# Mutations in a minibinder against a Bacteroidota inclusion body protein

The target is an inclusion body protein from Bacteroidota.

Target sequence: MSQINVLIAVDALGAVVSGNLQGNVYLIDTNKFMGSNAEGNSELVTSCHDEDTIVWTVAPIDPGINVVISSFTGDIVTQNICIPKKQDGEGLTWKGTVVAPSPLPTSNTQYSVVLSIDGTQMAFDPFLSIVPTSQSLAAK

Starting binder sequence: MDPMNEMFLELARYTVAKGIKPKKAVGATLTTLDGFEDIREFYELQDYVKERFPDVSDEDLYEIVDFFFEIYAKHNQ

A model of the two together, with the target as the first chain:
């Protein structure tokens, strides 16, 4: 069991002006903060194992705009894989424990994060990659 | 907040404040952090980032890397 810290870094002005949060959000996590190229893209995939704890924190790149997490939806919630709980009154930090399904998914598990950006709700759709222990990869 | 995430935010915000567009600012920030895993020399790190972001002026890049070492020192006292 480990803790994975995920920063949701948001170009909040870019998201509101373009109407496209997906292209204006960056995930930096404990296991991989190095994935961006010259375009500033990062993978929206967080690798985890059963019983890992994931802590999401949201922050704008321009600190003049208020950004909080309103909710988590999608397969991780509906399938009881990871149900994040708000850790503060505003919604800046959310935490959940991974309960891996059996058998493990053969592909990434998509979820949706709803942000409130100065009161405007916008969503993006990242992924969890629930990986087996090193021994189980050989049994495929 | 995790110290690495704090350093990312501090550097990215500094870079945007210099007038660099947010996608380039994030990219330069991530590249600086990535290069720093193996490169601890100021000018070598600056060269590493310049190779990947040639559109950022040498002057701006110097200030970005200089600010990074400043925030790194603060977080590792």
């Amino acid at each position: 069991m480990s803790q994975i810290n995920v920063l949701i870094a948001v170009d909040a002005l870019g998201a509101v002006v373009s109407g496209n949060l997906q292209g204006n959000v960056y995930l930096i996590d404990t296991n991989k903060f190095m994935g961006s190229n010259a375009e500033g893209n990062s993978e929206l995939v967080t690798s985890c194992h059963d019983e890992d704890t994931i802590v999401w924190t949201v922050a704008p790149i321009d600190p003049g705009i208020n950004v909080v997490i309103s909710s988590f939806t999608g397969d991780i919630v509906t399938q009881n894989i990871c149900i994040p709980k708000k850790q503060d009154g505003e919604g800046l930090t959310w935490k959940g424990t991974v309960v891996a399904p059996s058998p493990l998914p053969t592909s990434n598990t998509q979820y949706s994060v709803v942000l409130s950006i100065d009161g405007t709700q916008m969503a993006f759709d990242p992924f969890l990659s629930i990986v087996p222990t090193s021994q189980s990869l050989a049994a495929k | 907040m995790d110290p690495m995430n704090e350093m990312f935010l501090e550097l990215a915000r500094y870079t945007v404040a210099k007038g660099i567009k947010p996608k380039k600012a994030v990219g330069a920030t991530l590249t600086t952090l990535d290069g720093f895993e193996d490169i601890r020399e100021f000018y070598e790190l600056q060269d590493y980032v310049k190779e990947r972001f040639p559109d950022v002026s040498d002057e701006d890049l110097y200030e970005i890397v200089d600010f990074f070492f400043e925030i790194y020192a603060k977080h590792n006292q």

All structures and binding effects described here are computed, and none has been measured.

## The contact faces of helices 1 and 2

The first mutant combines F8M and K23R. Binder F8, in helix 1, rests against target strand residues L7, A9 and I28, while K23, in helix 2, grazes target Y26 and the loop around G40. Carrying both mutations, the binder is probably weaker than the parent sequence, the best design so far. M8 retains only I28, and R23 settles against Y26. Despite added contacts elsewhere, the flexible methionine seems a poor substitute for a ring that spans three hydrophobic side chains.

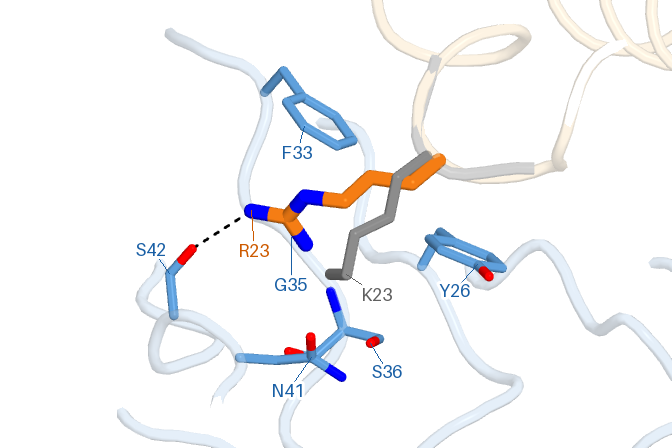
K23R near target Y26, F33 and N41, with the old binder laid onto the new pose, the old side chain gray, the new one orange and target residues blue. Dashes in these pictures mark polar contacts in a single prediction; some don't hold up in repeat predictions, and the text doesn't count them.

L30V and L33W both alter helix 2, where L30 brushes target I28 and S36, and L33 lies against target F33. With this pair, the modelled binder holds the target far less firmly. Neither new residue keeps a stable contact, and the binder shifts, losing its contacts with target L7, P63 and D11. Tryptophan may be too bulky here, or the branched valine may disturb the helix.

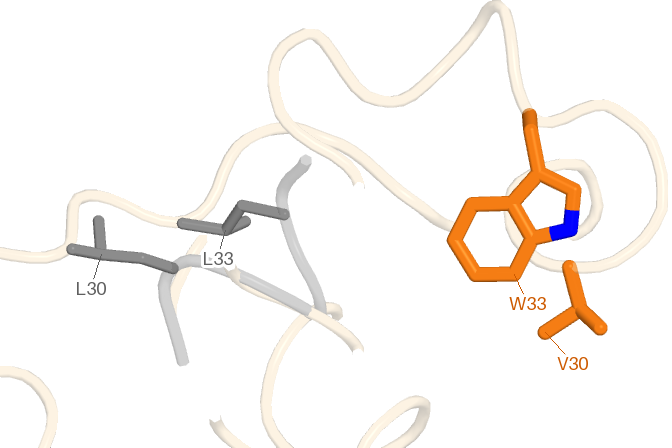
L30V and L33W, with the old binder laid onto the new pose and no target residue close enough to draw.

The next mutant pairs L30Q with R52L in helix 3, whose arginine only skims target A38. Taken as a whole, this variant is predicted to bind less tightly than the parent sequence. Q30 makes glancing contacts around target I28 and M34, L52 makes no lasting ones, and binder F8 loses target L7. A polar residue at position 30 may seat helix 2 less well.

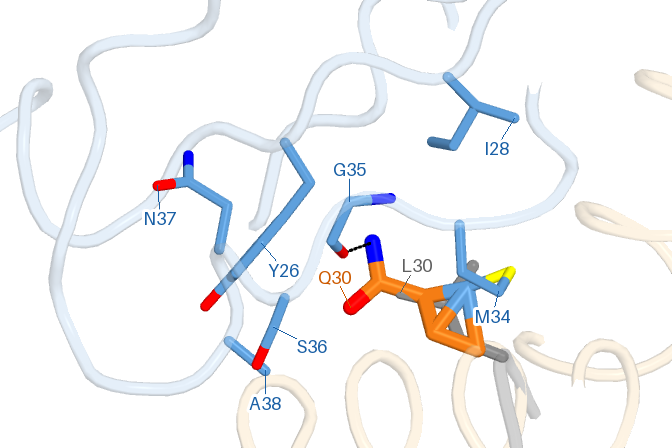
L30Q near target Y26, I28 and M34.

L9I changes a helix 1 leucine that touches target L7 and A59, and D34F changes a helix 2 aspartate at the fringe of target M34. In terms of predicted binding, the pair is a large step backward. I9 keeps L7 but loses A59, F34 reaches target I28, and the binder moves, taking its D2 away from target N5. The new aromatic contact may come at the expense of the original fit.

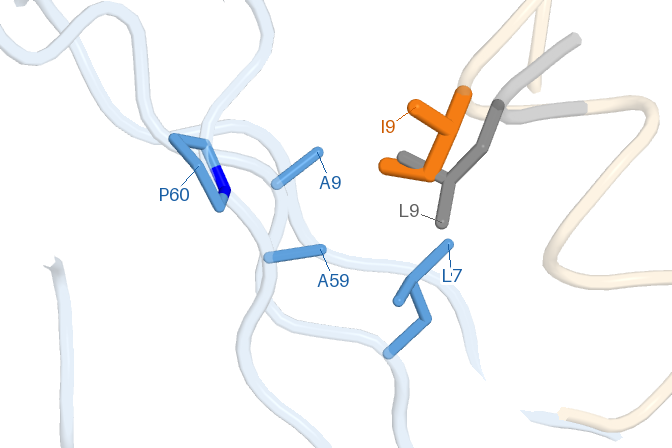
L9I near target L7, A9, A59 and P60.

F8Y adds a hydroxyl to the ring over target L7, A9 and I28, and E37P replaces a helix 2 glutamate that leans on target F33. The variant gives a large predicted loss of affinity. Y8 loses A9, P37 has no stable partner, and binder L30 meets target F33 in a shifted pose. Either a hydroxyl on a nonpolar patch or a proline in a helix could be responsible.

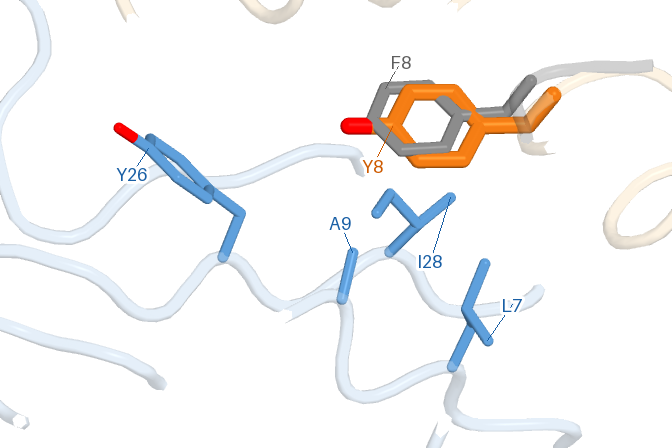
F8Y near target L7, A9, Y26 and I28.

## The target's P60 loop and N-terminal strand

R13F is combined with D34G. Binder R13, in helix 1, hydrogen-bonds to the backbone of target P60 and lies along I61 and P63, whereas D34 has only its marginal contact with target M34. When both mutations enter the parent sequence, predicted binding declines sharply. No reliable placement of the binder emerges. Phenylalanine cannot donate the arginine's hydrogen bond, and glycine may also loosen helix 2.

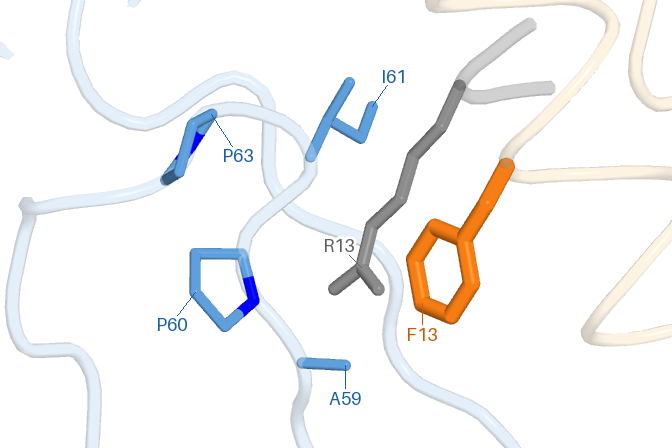
R13F near target A59, P60, I61 and P63.

N5Q lengthens a helix 1 side chain that touches target L7, and F42H changes a helix 3 residue with no stable target contact. Carrying these mutations, the binder is probably stronger than the parent sequence. Binder Q5 hydrogen-bonds to the backbone of target N5 and I28 and sits against target N5 and L7, while H42 stays off the interface. The extra methylene plausibly brings the amide within reach of both strands, although N5Q is not tested alone. Both mutations are carried forward into the new parent sequence.

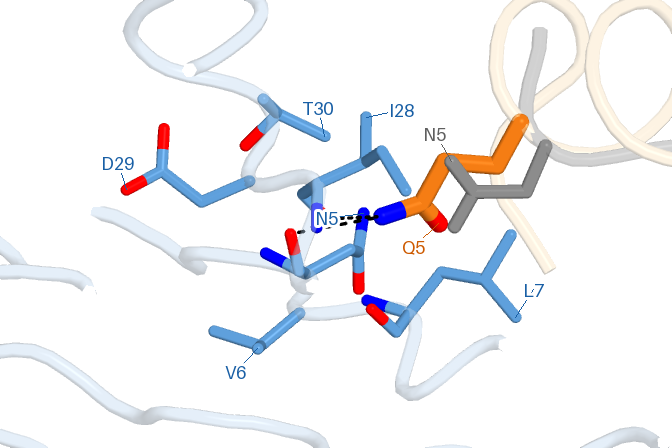
N5Q near target N5, L7 and I28.

R13L replaces the arginine bonded to target P60 and resting on I61, and L30H replaces a leucine that has no persistent contact in this parent sequence. With both, the binder is expected to hold the target much less firmly. Its position on the target is uncertain. Leucine, like phenylalanine, lacks a side-chain hydrogen-bond donor, but the histidine may contribute too.

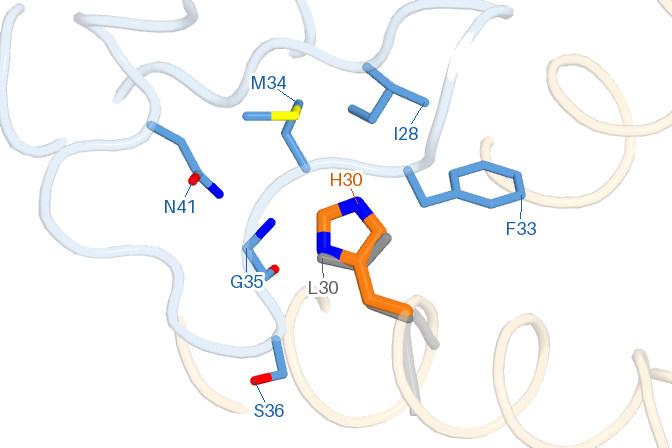
L30H near target I28, F33 and M34, with the variant laid onto the earlier design's pose.

## The binder's periphery and helix 1

D38N in helix 2 and E63D in helix 4 alter residues that make no stable target contact. This variant may well bind about as tightly as the parent sequence. Neither replacement engages the target, consistent with mild changes being tolerated away from the interface. The parent sequence is retained.

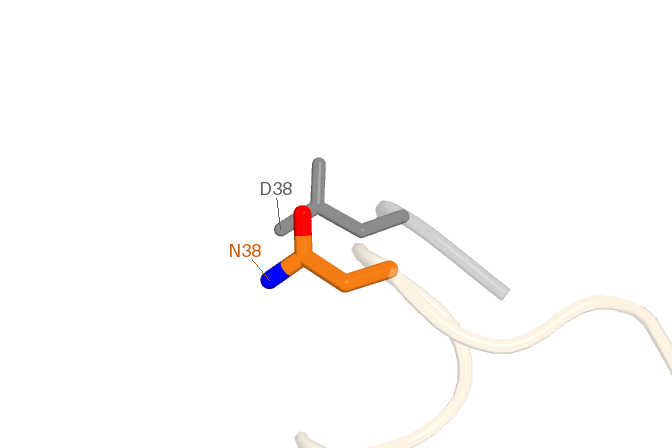
D38N, with no target residue close enough to draw.

Q5S shortens the binder glutamine that bridges target N5 and I28, and L33A trims the leucine against target F33. For predicted binding, this is a major step backward. S5 touches only target L7 and makes neither hydrogen bond, while A33 just grazes target M34. Both side chains appear too short to reach their former partners, and their effects cannot be separated.

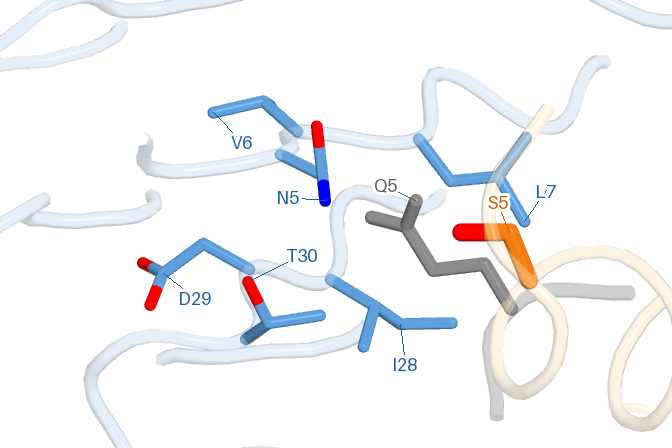
Q5S near target N5, L7 and I28.

Q5L swaps the same bridging glutamine for a nonpolar residue, alongside D47S at a helix 3 position without lasting target contact. The predicted result is near parity in affinity, and the parent sequence stays. L5 nestles against target N5, L7, I28 and T30, S47 remains uninvolved, and binder M1 loses target L7. Broader packing apparently offsets the missing hydrogen bonds, so position 5 may need bulk and reach more than polarity.

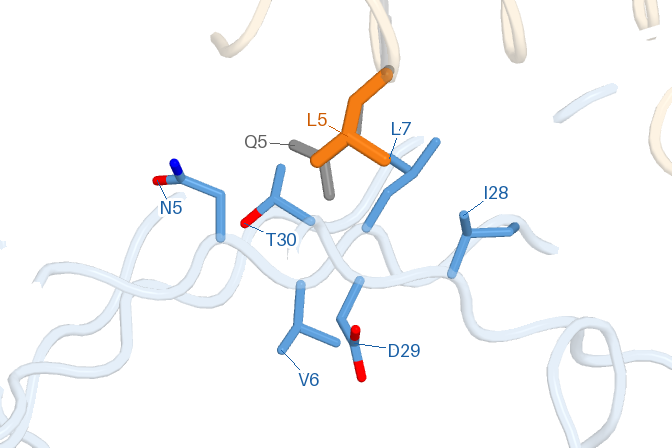
Q5L near target N5, L7, I28 and T30.

Q5L next appears with F8M, so that both the hydrogen bonds to target N5 and I28 and the ring over target L7, A9 and I28 are replaced. When the pair is introduced, modelled binding declines. L5 again packs broadly, now including target V6, and binder M4 gains target T30, but M8 again reaches only I28. Since Q5L is tolerated in the previous mutant, the methionine is the likelier cause.

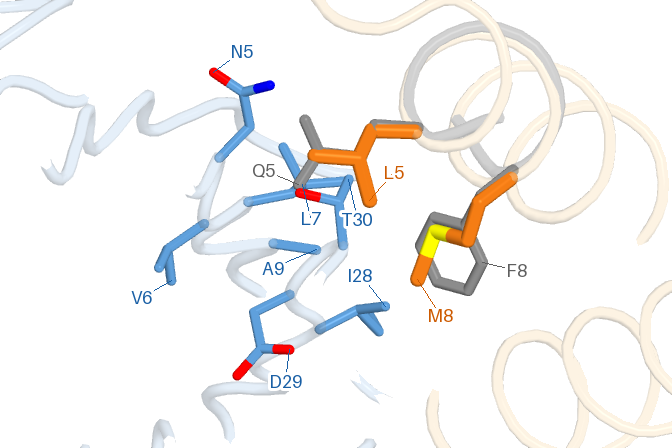
Q5L and F8M near target N5, L7, A9 and I28.

E41D, in a binder loop, and D60E, in helix 4, exchange acidic residues that have no steady partner on the target. Carrying both, the binder is probably no different in strength from the parent sequence, which is kept. The new residues also stay clear of the target and preserve the charge, which may explain the lack of effect.

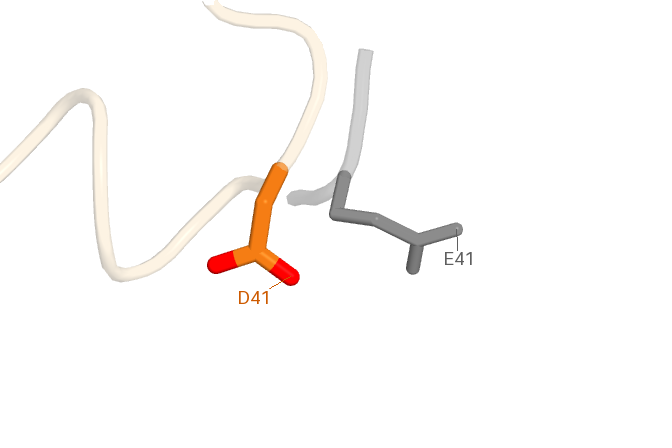
E41D, with no target residue close enough to draw.

F8W enlarges the ring on target L7, A9 and I28, and L9H replaces the neighbouring binder leucine on target A59. With these mutations, the binder is predicted to grip the target far less firmly. The complex has no dependable arrangement. An oversized ring beside a more polar residue may spoil the hydrophobic face of helix 1.

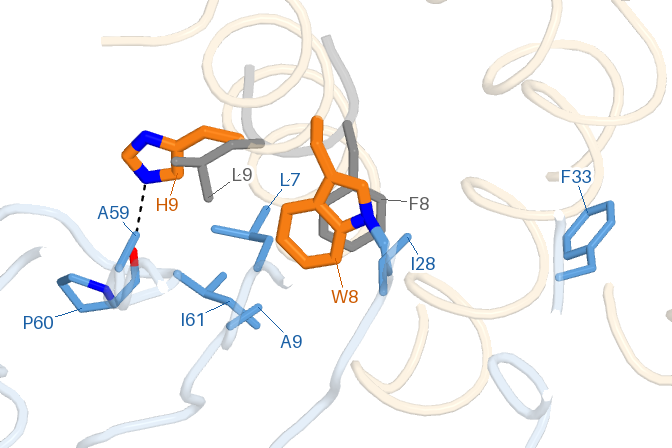
F8W and L9H near target L7, A9, I28 and A59.

## Helix 4 and the contact helices

E63D and D66K both lie in helix 4, where neither original residue has a stable target contact. This variant may well bind more tightly than the parent sequence. Neither new residue engages the target, so the contacts do not explain the gain. E63D makes no predicted difference alongside D38N, which tentatively points to the charge reversal at position 66, perhaps easing repulsion from an acidic target. Both mutations are carried forward.

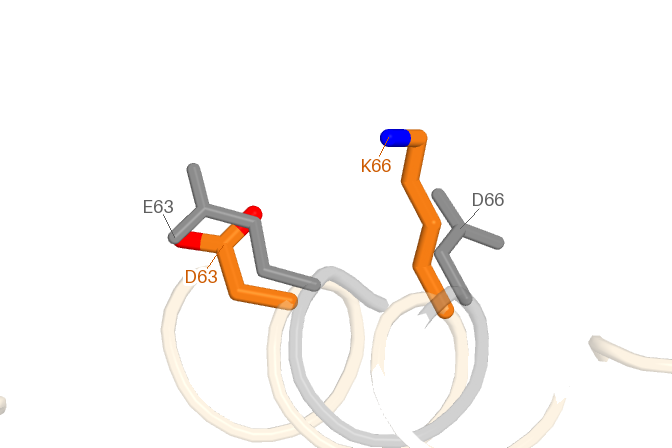
E63D and D66K, with no target residue close enough to draw.

A28V and T29S change adjacent helix 2 residues, neither in lasting contact with the target. In terms of computed binding, they are a large step backward. The replacements also lack stable contacts, yet the binder moves, gaining contacts with target T30, I61 and I28 while losing others with L7, D11 and Y26. Altered packing within the binder may displace its contact face.

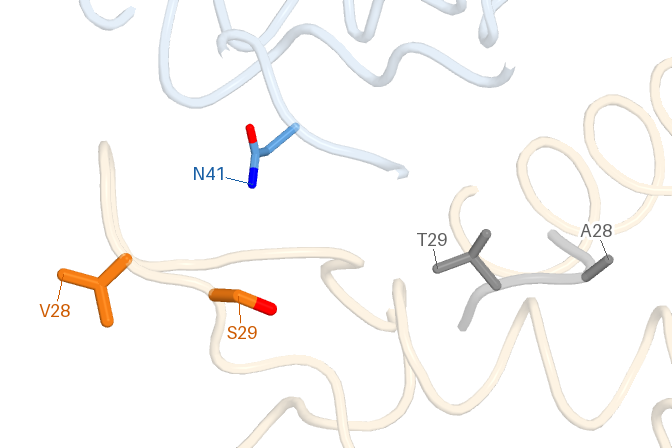
A28V and T29S near target N41, with the old binder laid onto the new pose.

L30F enlarges a binder leucine that now rests on target F33, and A73S changes a helix 4 residue with no steady target contact. The outcome is a large predicted loss of affinity. Neither new residue holds a contact, the pose changes, and binder F8 loses target L7. Together with the valine, glutamine and histidine mutants, this suggests a specific fit for leucine, though each includes a second mutation.

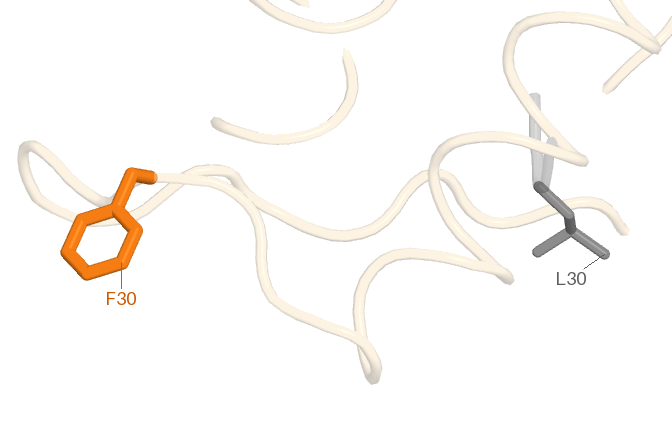
L30F, with the old binder laid onto the new pose and no target residue close enough to draw.

F8I and R13Y alter both the ring on target L7, A9 and I28 and the arginine on target P60, I61 and P63. When they are introduced together, predicted binding falls steeply. The binder cannot be placed with any certainty. Isoleucine probably covers too little of the patch, and the rigid tyrosine may be unable to reach the backbone as arginine does.

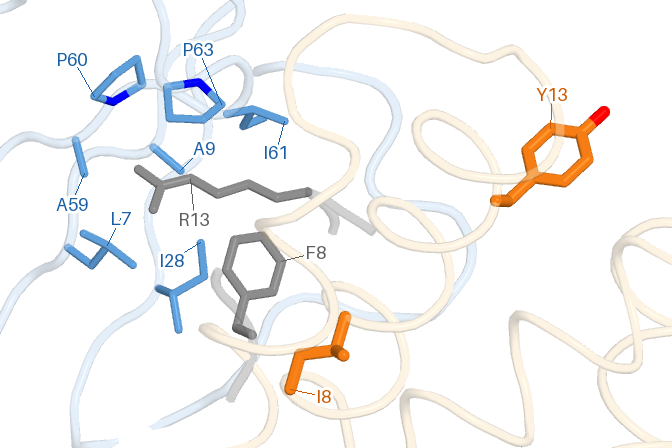
R13Y and F8I near target L7, I28, P60 and I61, with the variant laid onto the earlier design's pose.

L9N and V16E make two helix 1 residues polar, one touching target A59 and the other target I61. Carrying both, the binder is probably much weaker than the parent sequence. No trustworthy binding arrangement is found. Burying an amide and a carboxylate against these nonpolar side chains would likely cost hydration with little in return.

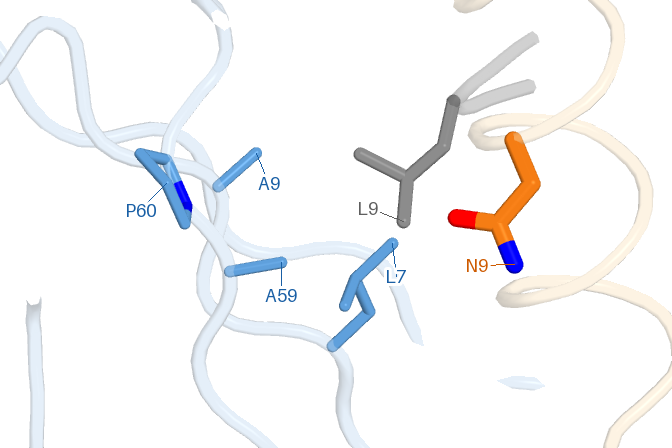
L9N near target L7, A9, A59 and P60.

## What the target wants from a binder

The best design carries N5Q, F42H, E63D and D66K. It is predicted to bind far better than the starting sequence, through a confidently modelled interface.

Final binder sequence: MDPMQEMFLELARYTVAKGIKPKKAVGATLTTLDGFEDIREHYELQDYVKERFPDVSDEDLYDIVKFFFEIYAKHNQ

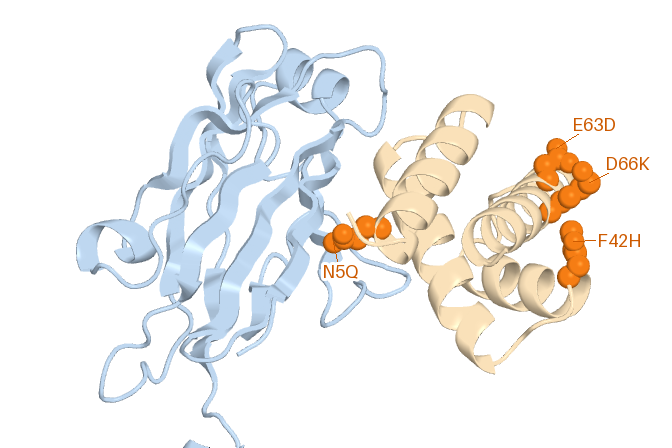
The whole final complex, with the target pale blue, the binder pale orange and the side chains that differ from the start as orange spheres.

The predictions favor an interface carried mainly by binder helix 1. Position 8 suits phenylalanine across target L7, A9 and I28, with leucine at 9 against target A59 and valine at 16 against target I61. Position 13 suits arginine, which combines a hydrogen bond to the target P60 backbone with packing along the loop. Position 5 accepts either glutamine, bonding to the backbone of target N5 and I28, or leucine, packing over the same site. Binder M1 and M4 add contacts with target L7 and F33.

Helix 2 supports this face, with P22 on target D11, V26 on target Y26 and L30 on target F33. The predictions favor keeping leucine at binder positions 30 and 33, and possibly lysine at 66. They disfavor polar residues on the hydrophobic face, aromatic or aliphatic replacements for R13, changes of shape at position 8, and substitutions likely to distort helix 2, even where it does not touch the target. Because every mutant carries two mutations, these preferences for individual positions remain inferences.